A helical minibinder against a heavy metal transport/detoxification protein

The binder covered a surface formed mainly by two helices and their adjoining loops on a heavy metal transport/detoxification protein from Alphaproteobacteria. Small residues lay in the middle of this surface, with an acidic patch on one side and basic residues on the other.

Target sequence: MTTQTYRVEGMTCDGCAKAVRRALGTRLPEAEIEIDRPAGLVTIAGAHDEAVVREAIDDAGYDFGGKAA

Starting binder, 93 residues: SYRVRESVKKYIDVMHVNAPGVVSDETARELLDELERAGDSEDALIRYVDRMFELLELVQKDEEGIRFYEEMRPELERLRRDIIEYGRRKRNQ

This is the structural model for those sequences.
Amino acid sequence: MTTQTYRVEGMTCDGCAKAVRRALGTRLPEAEIEIDRPAGLVTIAGAHDEAVVREAIDDAGYDFGGKAA
Amino acid sequence: SYRVRESVKKYIDVMHVNAPGVVSDETARELLDELERAGDSEDALIRYVDRMFELLELVQKDEEGIRFYEEMRPELERLRRDIIEYGRRKRNQ
């Protein structure tokens, strides 16, 4: 079981976080997605490719900041 | 720049996700298709933001809708200002 947290900038409102969740869920239907909007962090539990996460975030109009350690 | 267009595109999606009864799948698709054809036109981008303001007015039917309206209105106002500033800079180059 893989769990990874990523930095995502541009989620300025709760509606934005909901849109990010949908974008990630479309690309990663088997993954569990948790979003900490104030912190700008997205945690994904489940097998995934970071490039897919980056593409989903970029295509949705947000800034992908890579792994958050 | 494309930053402004990407912001317009982002907020169309936010409206669709949060208010699907106002911005349906078909409406969102049509808006995105038109945006693709419009390019960087200041007038076209302003029309899209003004259309989003109009749609946002329809969301205010319950507490959730009012909260979304209050959250989104300043975002759209800022986007509108960014589009105007982008157009000004483009004309000065």

Helix 1 of the binder met the target through K10, V14, V17 and N18, while E71 and E75 of helix 4 reached target residues T12 to G15. All structures and effects on binding described here were predicted computationally, not measured. Each mutant was compared with its parent, the best design up to that point, and its swaps were kept only where stated.

The first mutant combined V14->Y and V17->D in helix 1. Binder V14 had rested on target G15 and C16, and V17 on target K18, A19 and R22. Predicted binding was greatly reduced, and no reliable complex emerged. A bulky ring against the target helix, a charge replacing nonpolar packing, or both may have been responsible.

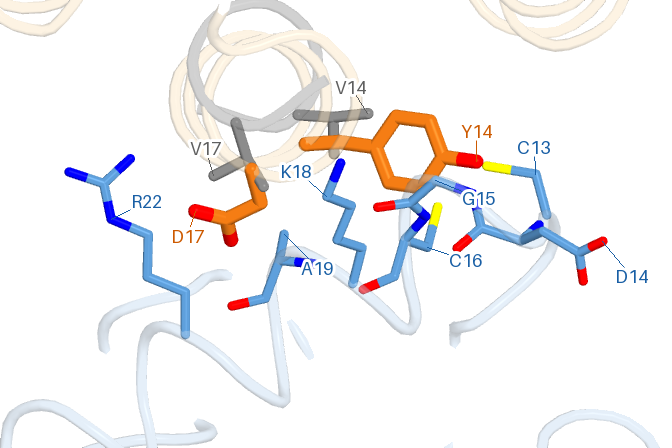
V14->Y and V17->D laid onto the parent's pose near target G15, C16, A19 and R22, with old side chains gray, new ones orange and target residues blue. Each close-up shows one of several predicted models, with close polar atoms joined by dashes; the discussion ignores those that don't recur across predictions.

K10->R was paired with V14->E. Binder K10 had lain against target G61 and Y62 and hydrogen-bonded to the backbone of G10, while V14 covered target G15 and C16. This mutant badly underperformed in silico and could not be placed with confidence. Burying a carboxylate at position 14 would probably be costly, although the broader tip of arginine may also have fitted poorly.

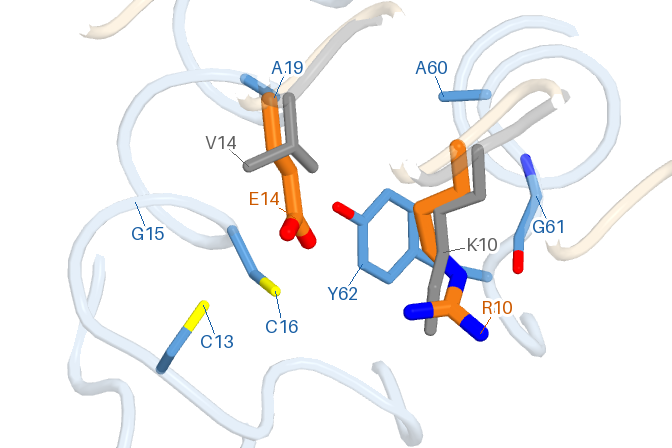
K10->R and V14->E laid onto the parent's pose near target G15, C16, G61 and Y62.

E6->K and D13->L replaced acidic residues of helix 1. E6 had no steady partner, and D13 only grazed target A19. The pair was predicted to be advantageous and was carried forward. K6 formed salt bridges with target D58 and D63, leaned on G61 and Y62, and hydrogen-bonded to the Y62 backbone. L13 settled on target A60, and binder K9 gained a hydrogen bond to the backbone of target D59. Both charge pairing and added nonpolar contact plausibly helped, but their shares could not be separated.

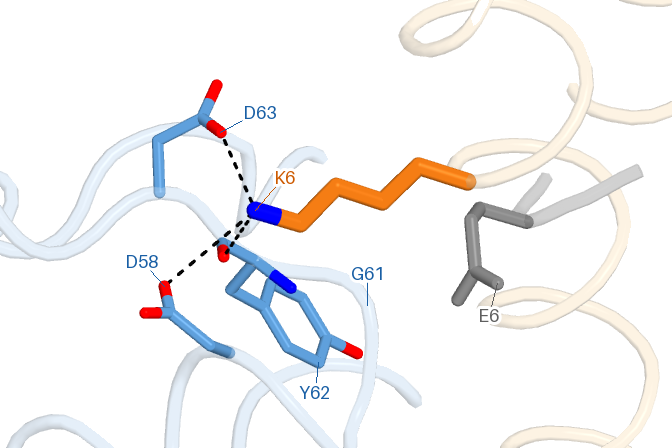
E6->K beside target D58, G61, Y62 and D63.

Y11->R altered a helix 1 residue that had just brushed target T12. Predicted binding was reduced. The arginine hydrogen-bonded to T12, but binder E71 lost its bond to the backbone of target G15, suggesting that the local gain came at the expense of helix 4.

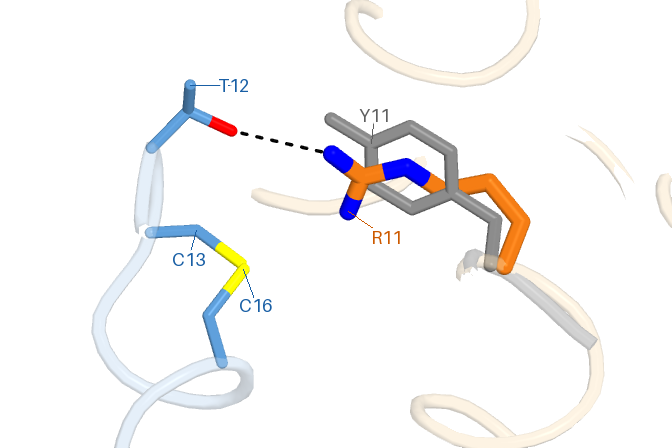
Y11->R beside target T12, C13 and C16.

K10->H changed only the lysine that reached across target G61 and Y62 to the G10 backbone. The swap was predicted to be severely damaging, and the binding mode became uncertain. Histidine, shorter and mostly neutral, probably could not reproduce the combination of a slender stem and a charged tip.

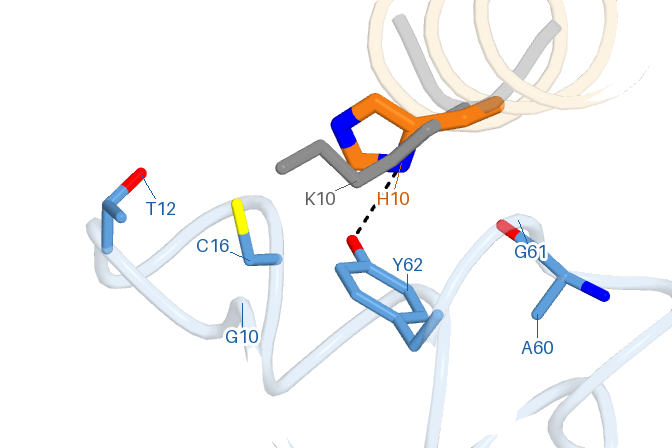
K10->H beside target G10, G61 and Y62.

R3->Y and K6->W put aromatic rings near the start of helix 1, where R3 had lightly touched target D63 and K6 had bridged D58 and D63. The mutant underperformed its parent in silico. Y3 found no lasting contact, and W6 lay on target D58 and G61 without the salt bridges or backbone bond. Packing alone seemed a poor substitute at this acidic patch.

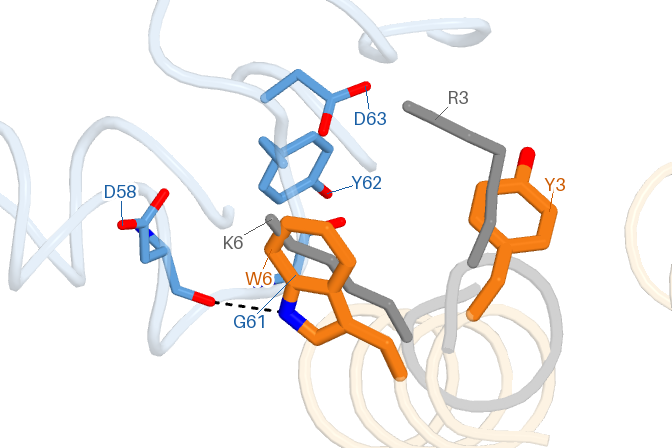
R3->Y and K6->W with target D58, G61, Y62 and D63.

G87->F lay toward the end of helix 4, where the glycine had made no steady contact with the target. Predicted binding improved, and the mutant became the parent. F87 made no steady contact either, so its contacts did not explain the gain. Replacing a flexible glycine may have stabilized the binder's own helix.

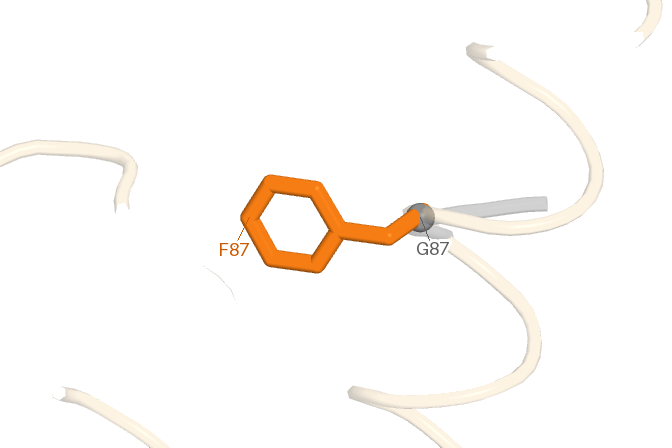
G87->F, with no target residue near enough to be drawn.

K6->Q removed the charge that had paired with target D58 and D63. The swap was predicted to be damaging. Glutamine managed only a hydrogen bond to the D58 backbone, and binder R3 lost a salt bridge to D63 that it had made in the current parent. This single swap pointed to the value of a positive charge at position 6.

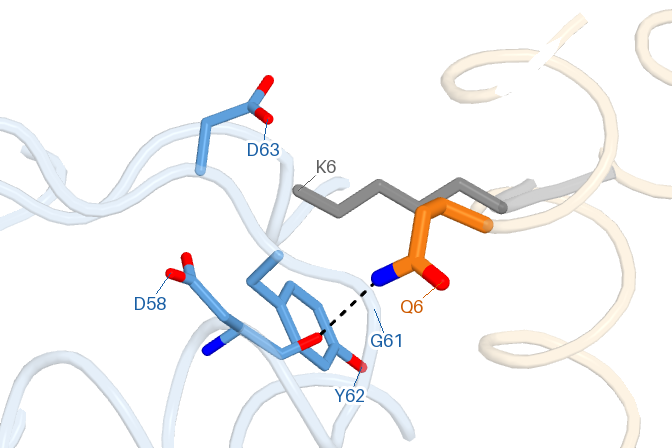
K6->Q beside target D58, G61, Y62 and D63.

K10->V and V14->I changed the lysine bonded to target G10 and the valine seated on target G15 and C16. Predicted binding fell sharply, with no dependable model of the complex. A valine side chain cannot supply the lysine's hydrogen bond, and isoleucine may have crowded the target helix, but neither effect was isolated.

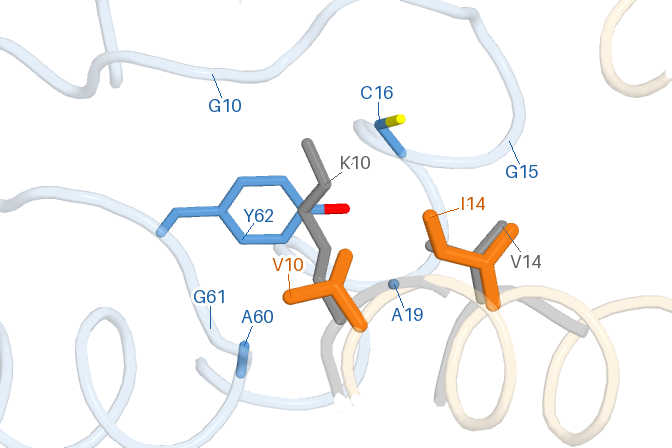
K10->V and V14->I with target G10, G15, C16, G61 and Y62.

K6->H came with H16->D, also in helix 1. K6 had engaged target D58 and D63, whereas H16 had scarcely reached target R22. In silico, the mutant underperformed by a wide margin. H6 touched target D58 and hydrogen-bonded to the G61 and Y62 backbones, binder K9 packed against target D59, and binder D16 and D25 formed salt bridges with R22. However, the salt bridges from positions 3 and 6 disappeared, as did the bond from E71 to target G15. The new contacts apparently did not make up for these losses.

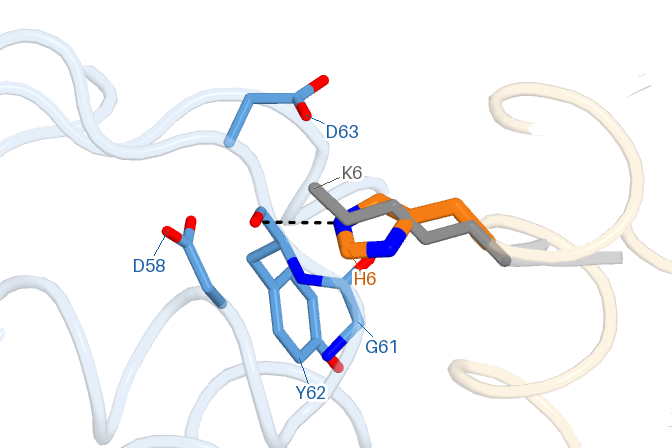
K6->H beside target D58, G61, Y62 and D63.

K9->H replaced the helix 1 lysine that hydrogen-bonded to the backbone of target D59. The result was a reduction in predicted binding. Histidine kept that bond, yet binder R3 lost its salt bridge to target D63, and K6 its bridge to D58. The shorter ring may have shifted how this end of the helix sat.

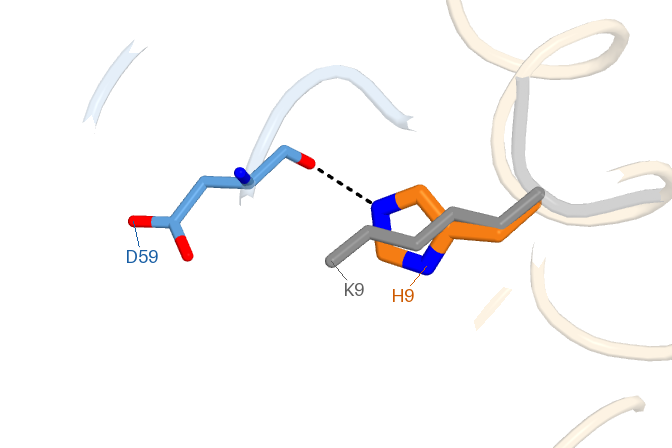
K9->H beside target D59.

K6->R and V17->A changed both ends of the interface, at the lysine between target D58 and D63 and the valine on target K18, A19 and R22. Together they were predicted to be damaging. Arginine reproduced the lysine's contacts, though binder R3 parted from D63. Alanine no longer reached R22, while binder N18 gained a contact with K18. Thinner packing at position 17 or competition between the arginines could have accounted for the decline.

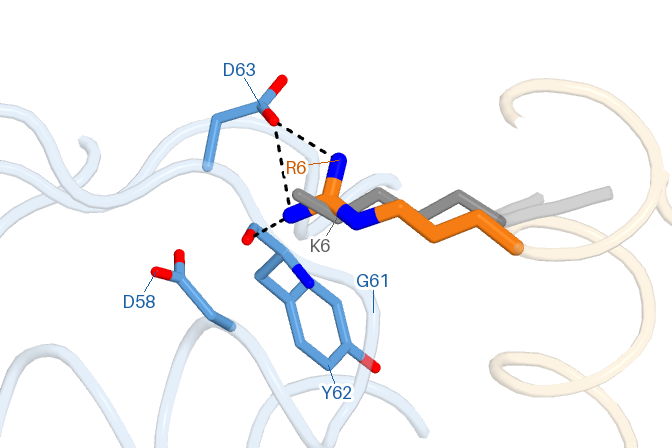
K6->R beside target D58, G61, Y62 and D63.

R3->M and K9->T replaced an arginine paired with target D63 and a lysine bonded to the backbone of target D59. Predicted binding was reduced. M3 had no stable partner and T9 only skimmed D59. The likely cost was the loss of reach and positive charge facing the acidic patch, though the swaps need not have contributed equally.

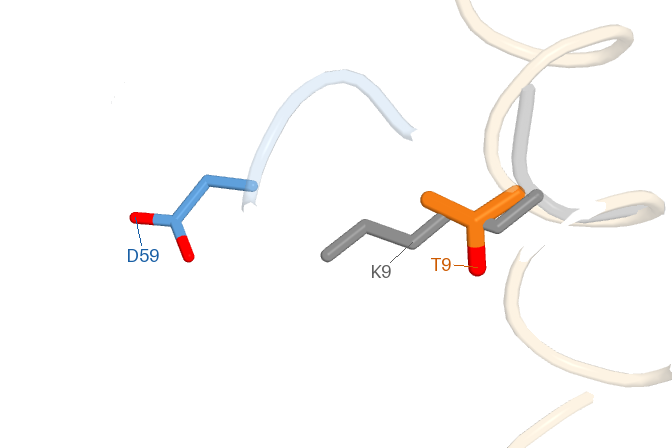
K9->T beside target D59.

V17->F enlarged the side chain lying on target K18, A19 and R22. This mutant underperformed in silico. The ring touched A19 and R22 but not K18, which suggested that it fitted the shallow helical surface less well than a compact valine.

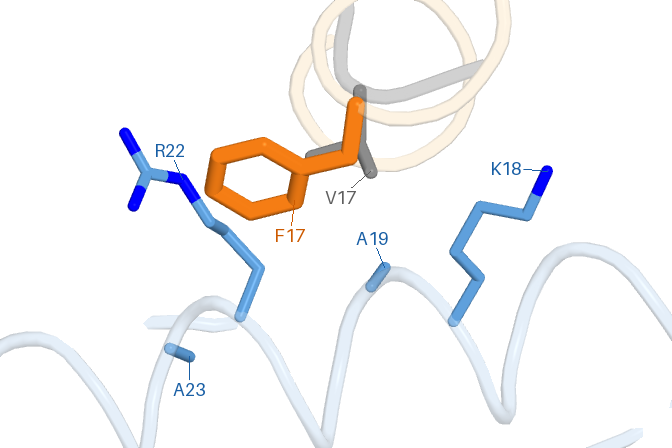
V17->F beside target K18, A19, R22 and A23.

R3->P was combined with Y48->L in helix 3. R3 had formed a salt bridge with target D63, and Y48 had no regular contact with the target. Predicted binding was greatly improved, and both swaps passed into the parent. Neither new residue steadily touched the target, so their contacts left the result unexplained. Proline can suit the first turn of a helix, and leucine may have altered packing within the binder. The R3 salt bridge was evidently dispensable in this combination.

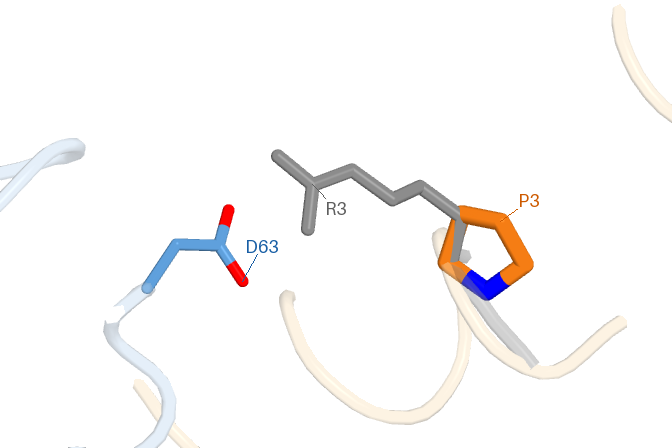
R3->P with target D63.

V17->L added a carbon and moved the branch point of the residue on target K18, A19 and R22. It was predicted to be strongly damaging. Leucine kept the same partners, but binder N18 lost its hydrogen bond and packing with target G15, and E71 no longer rested on target D14. The longer side chain may have propped the binder away from the start of the target helix.

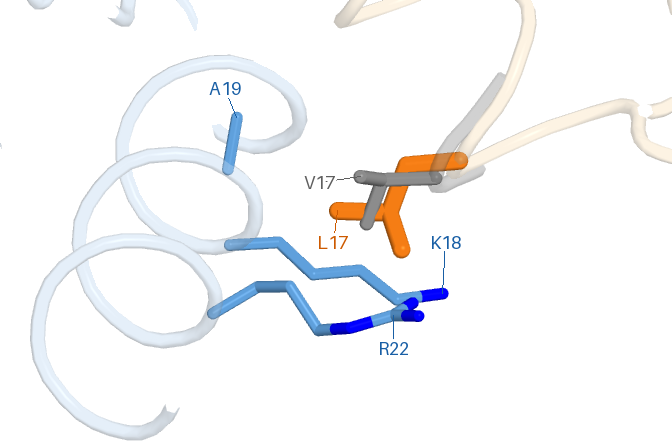
V17->L beside target K18, A19 and R22.

K6->D and K9->R changed the lysines facing the acidic patch, the former paired with target D58 and D63 and the latter bonded to the D59 backbone. A large drop in predicted binding followed. R9 preserved the backbone bond, but D6 merely grazed target G61, and binder E75 slipped off target C13. Repulsion between D6 and the target's aspartates was the likeliest cause.

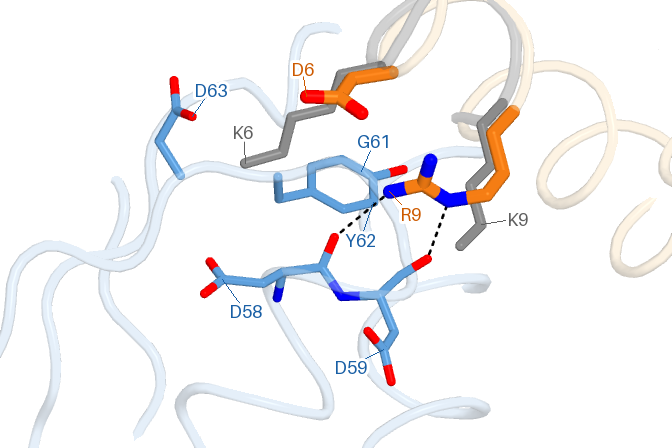
K6->D and K9->R with target D58, D59, G61 and D63.

K6->L and N18->S replaced the lysine bridging target D58 and D63 and the asparagine bonded to the backbone of target G15. The mutant heavily underperformed in silico. Both new side chains made only glancing contact. Binder K9 gained a salt bridge with target D59, but E71 lost its packing on target D14 and its bond to G15, and E75 its packing on target C13. Weakening both ends of helix 1 probably loosened helix 4 as well.

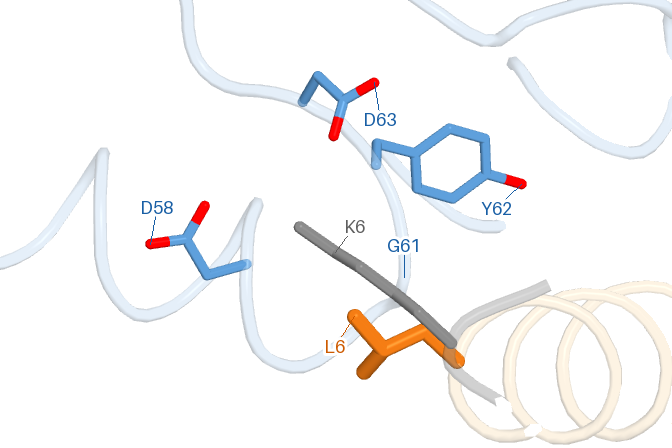
K6->L beside target D58, G61, Y62 and D63.

The best design overall carried E6->K, D13->L, G87->F, R3->P and Y48->L. It far outperformed the starting binder in silico, and its interface was modelled with confidence.

Final sequence: SYPVRKSVKKYILVMHVNAPGVVSDETARELLDELERAGDSEDALIRLVDRMFELLELVQKDEEGIRFYEEMRPELERLRRDIIEYFRRKRNQ

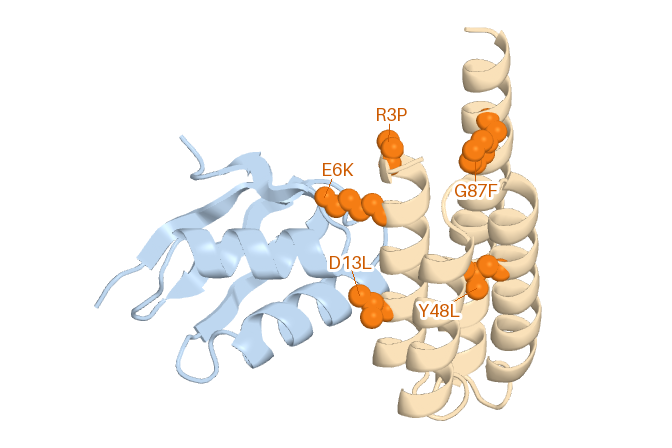
The final complex, with the target pale blue, the binder pale orange and side chains that differ from the start as orange spheres.

The predictions favored a binder whose first helix brought lysines to the target's acidic patch and nearby loops: K6 between target D58 and D63, K9 at the backbone of D59, and K10 across G61 and Y62 to the backbone of G10. Further along, they favored nonpolar side chains, with L13 on target A60, a compact valine at 14 on target G15 and C16, and another at 17 on target K18, A19 and R22. Binder Y11, N18, E71 and E75 completed the interface with hydrogen bonds to the target stretch from T12 to G15. Outside the direct contacts, F87 and the pair P3 and L48 were preferred. The changes to avoid, by these predictions, were neutral or acidic residues at position 6, replacement of K10, shorter residues at 9, arginine at 11, and larger or charged residues at 14 and 17, although position 14 was only ever changed alongside another swap.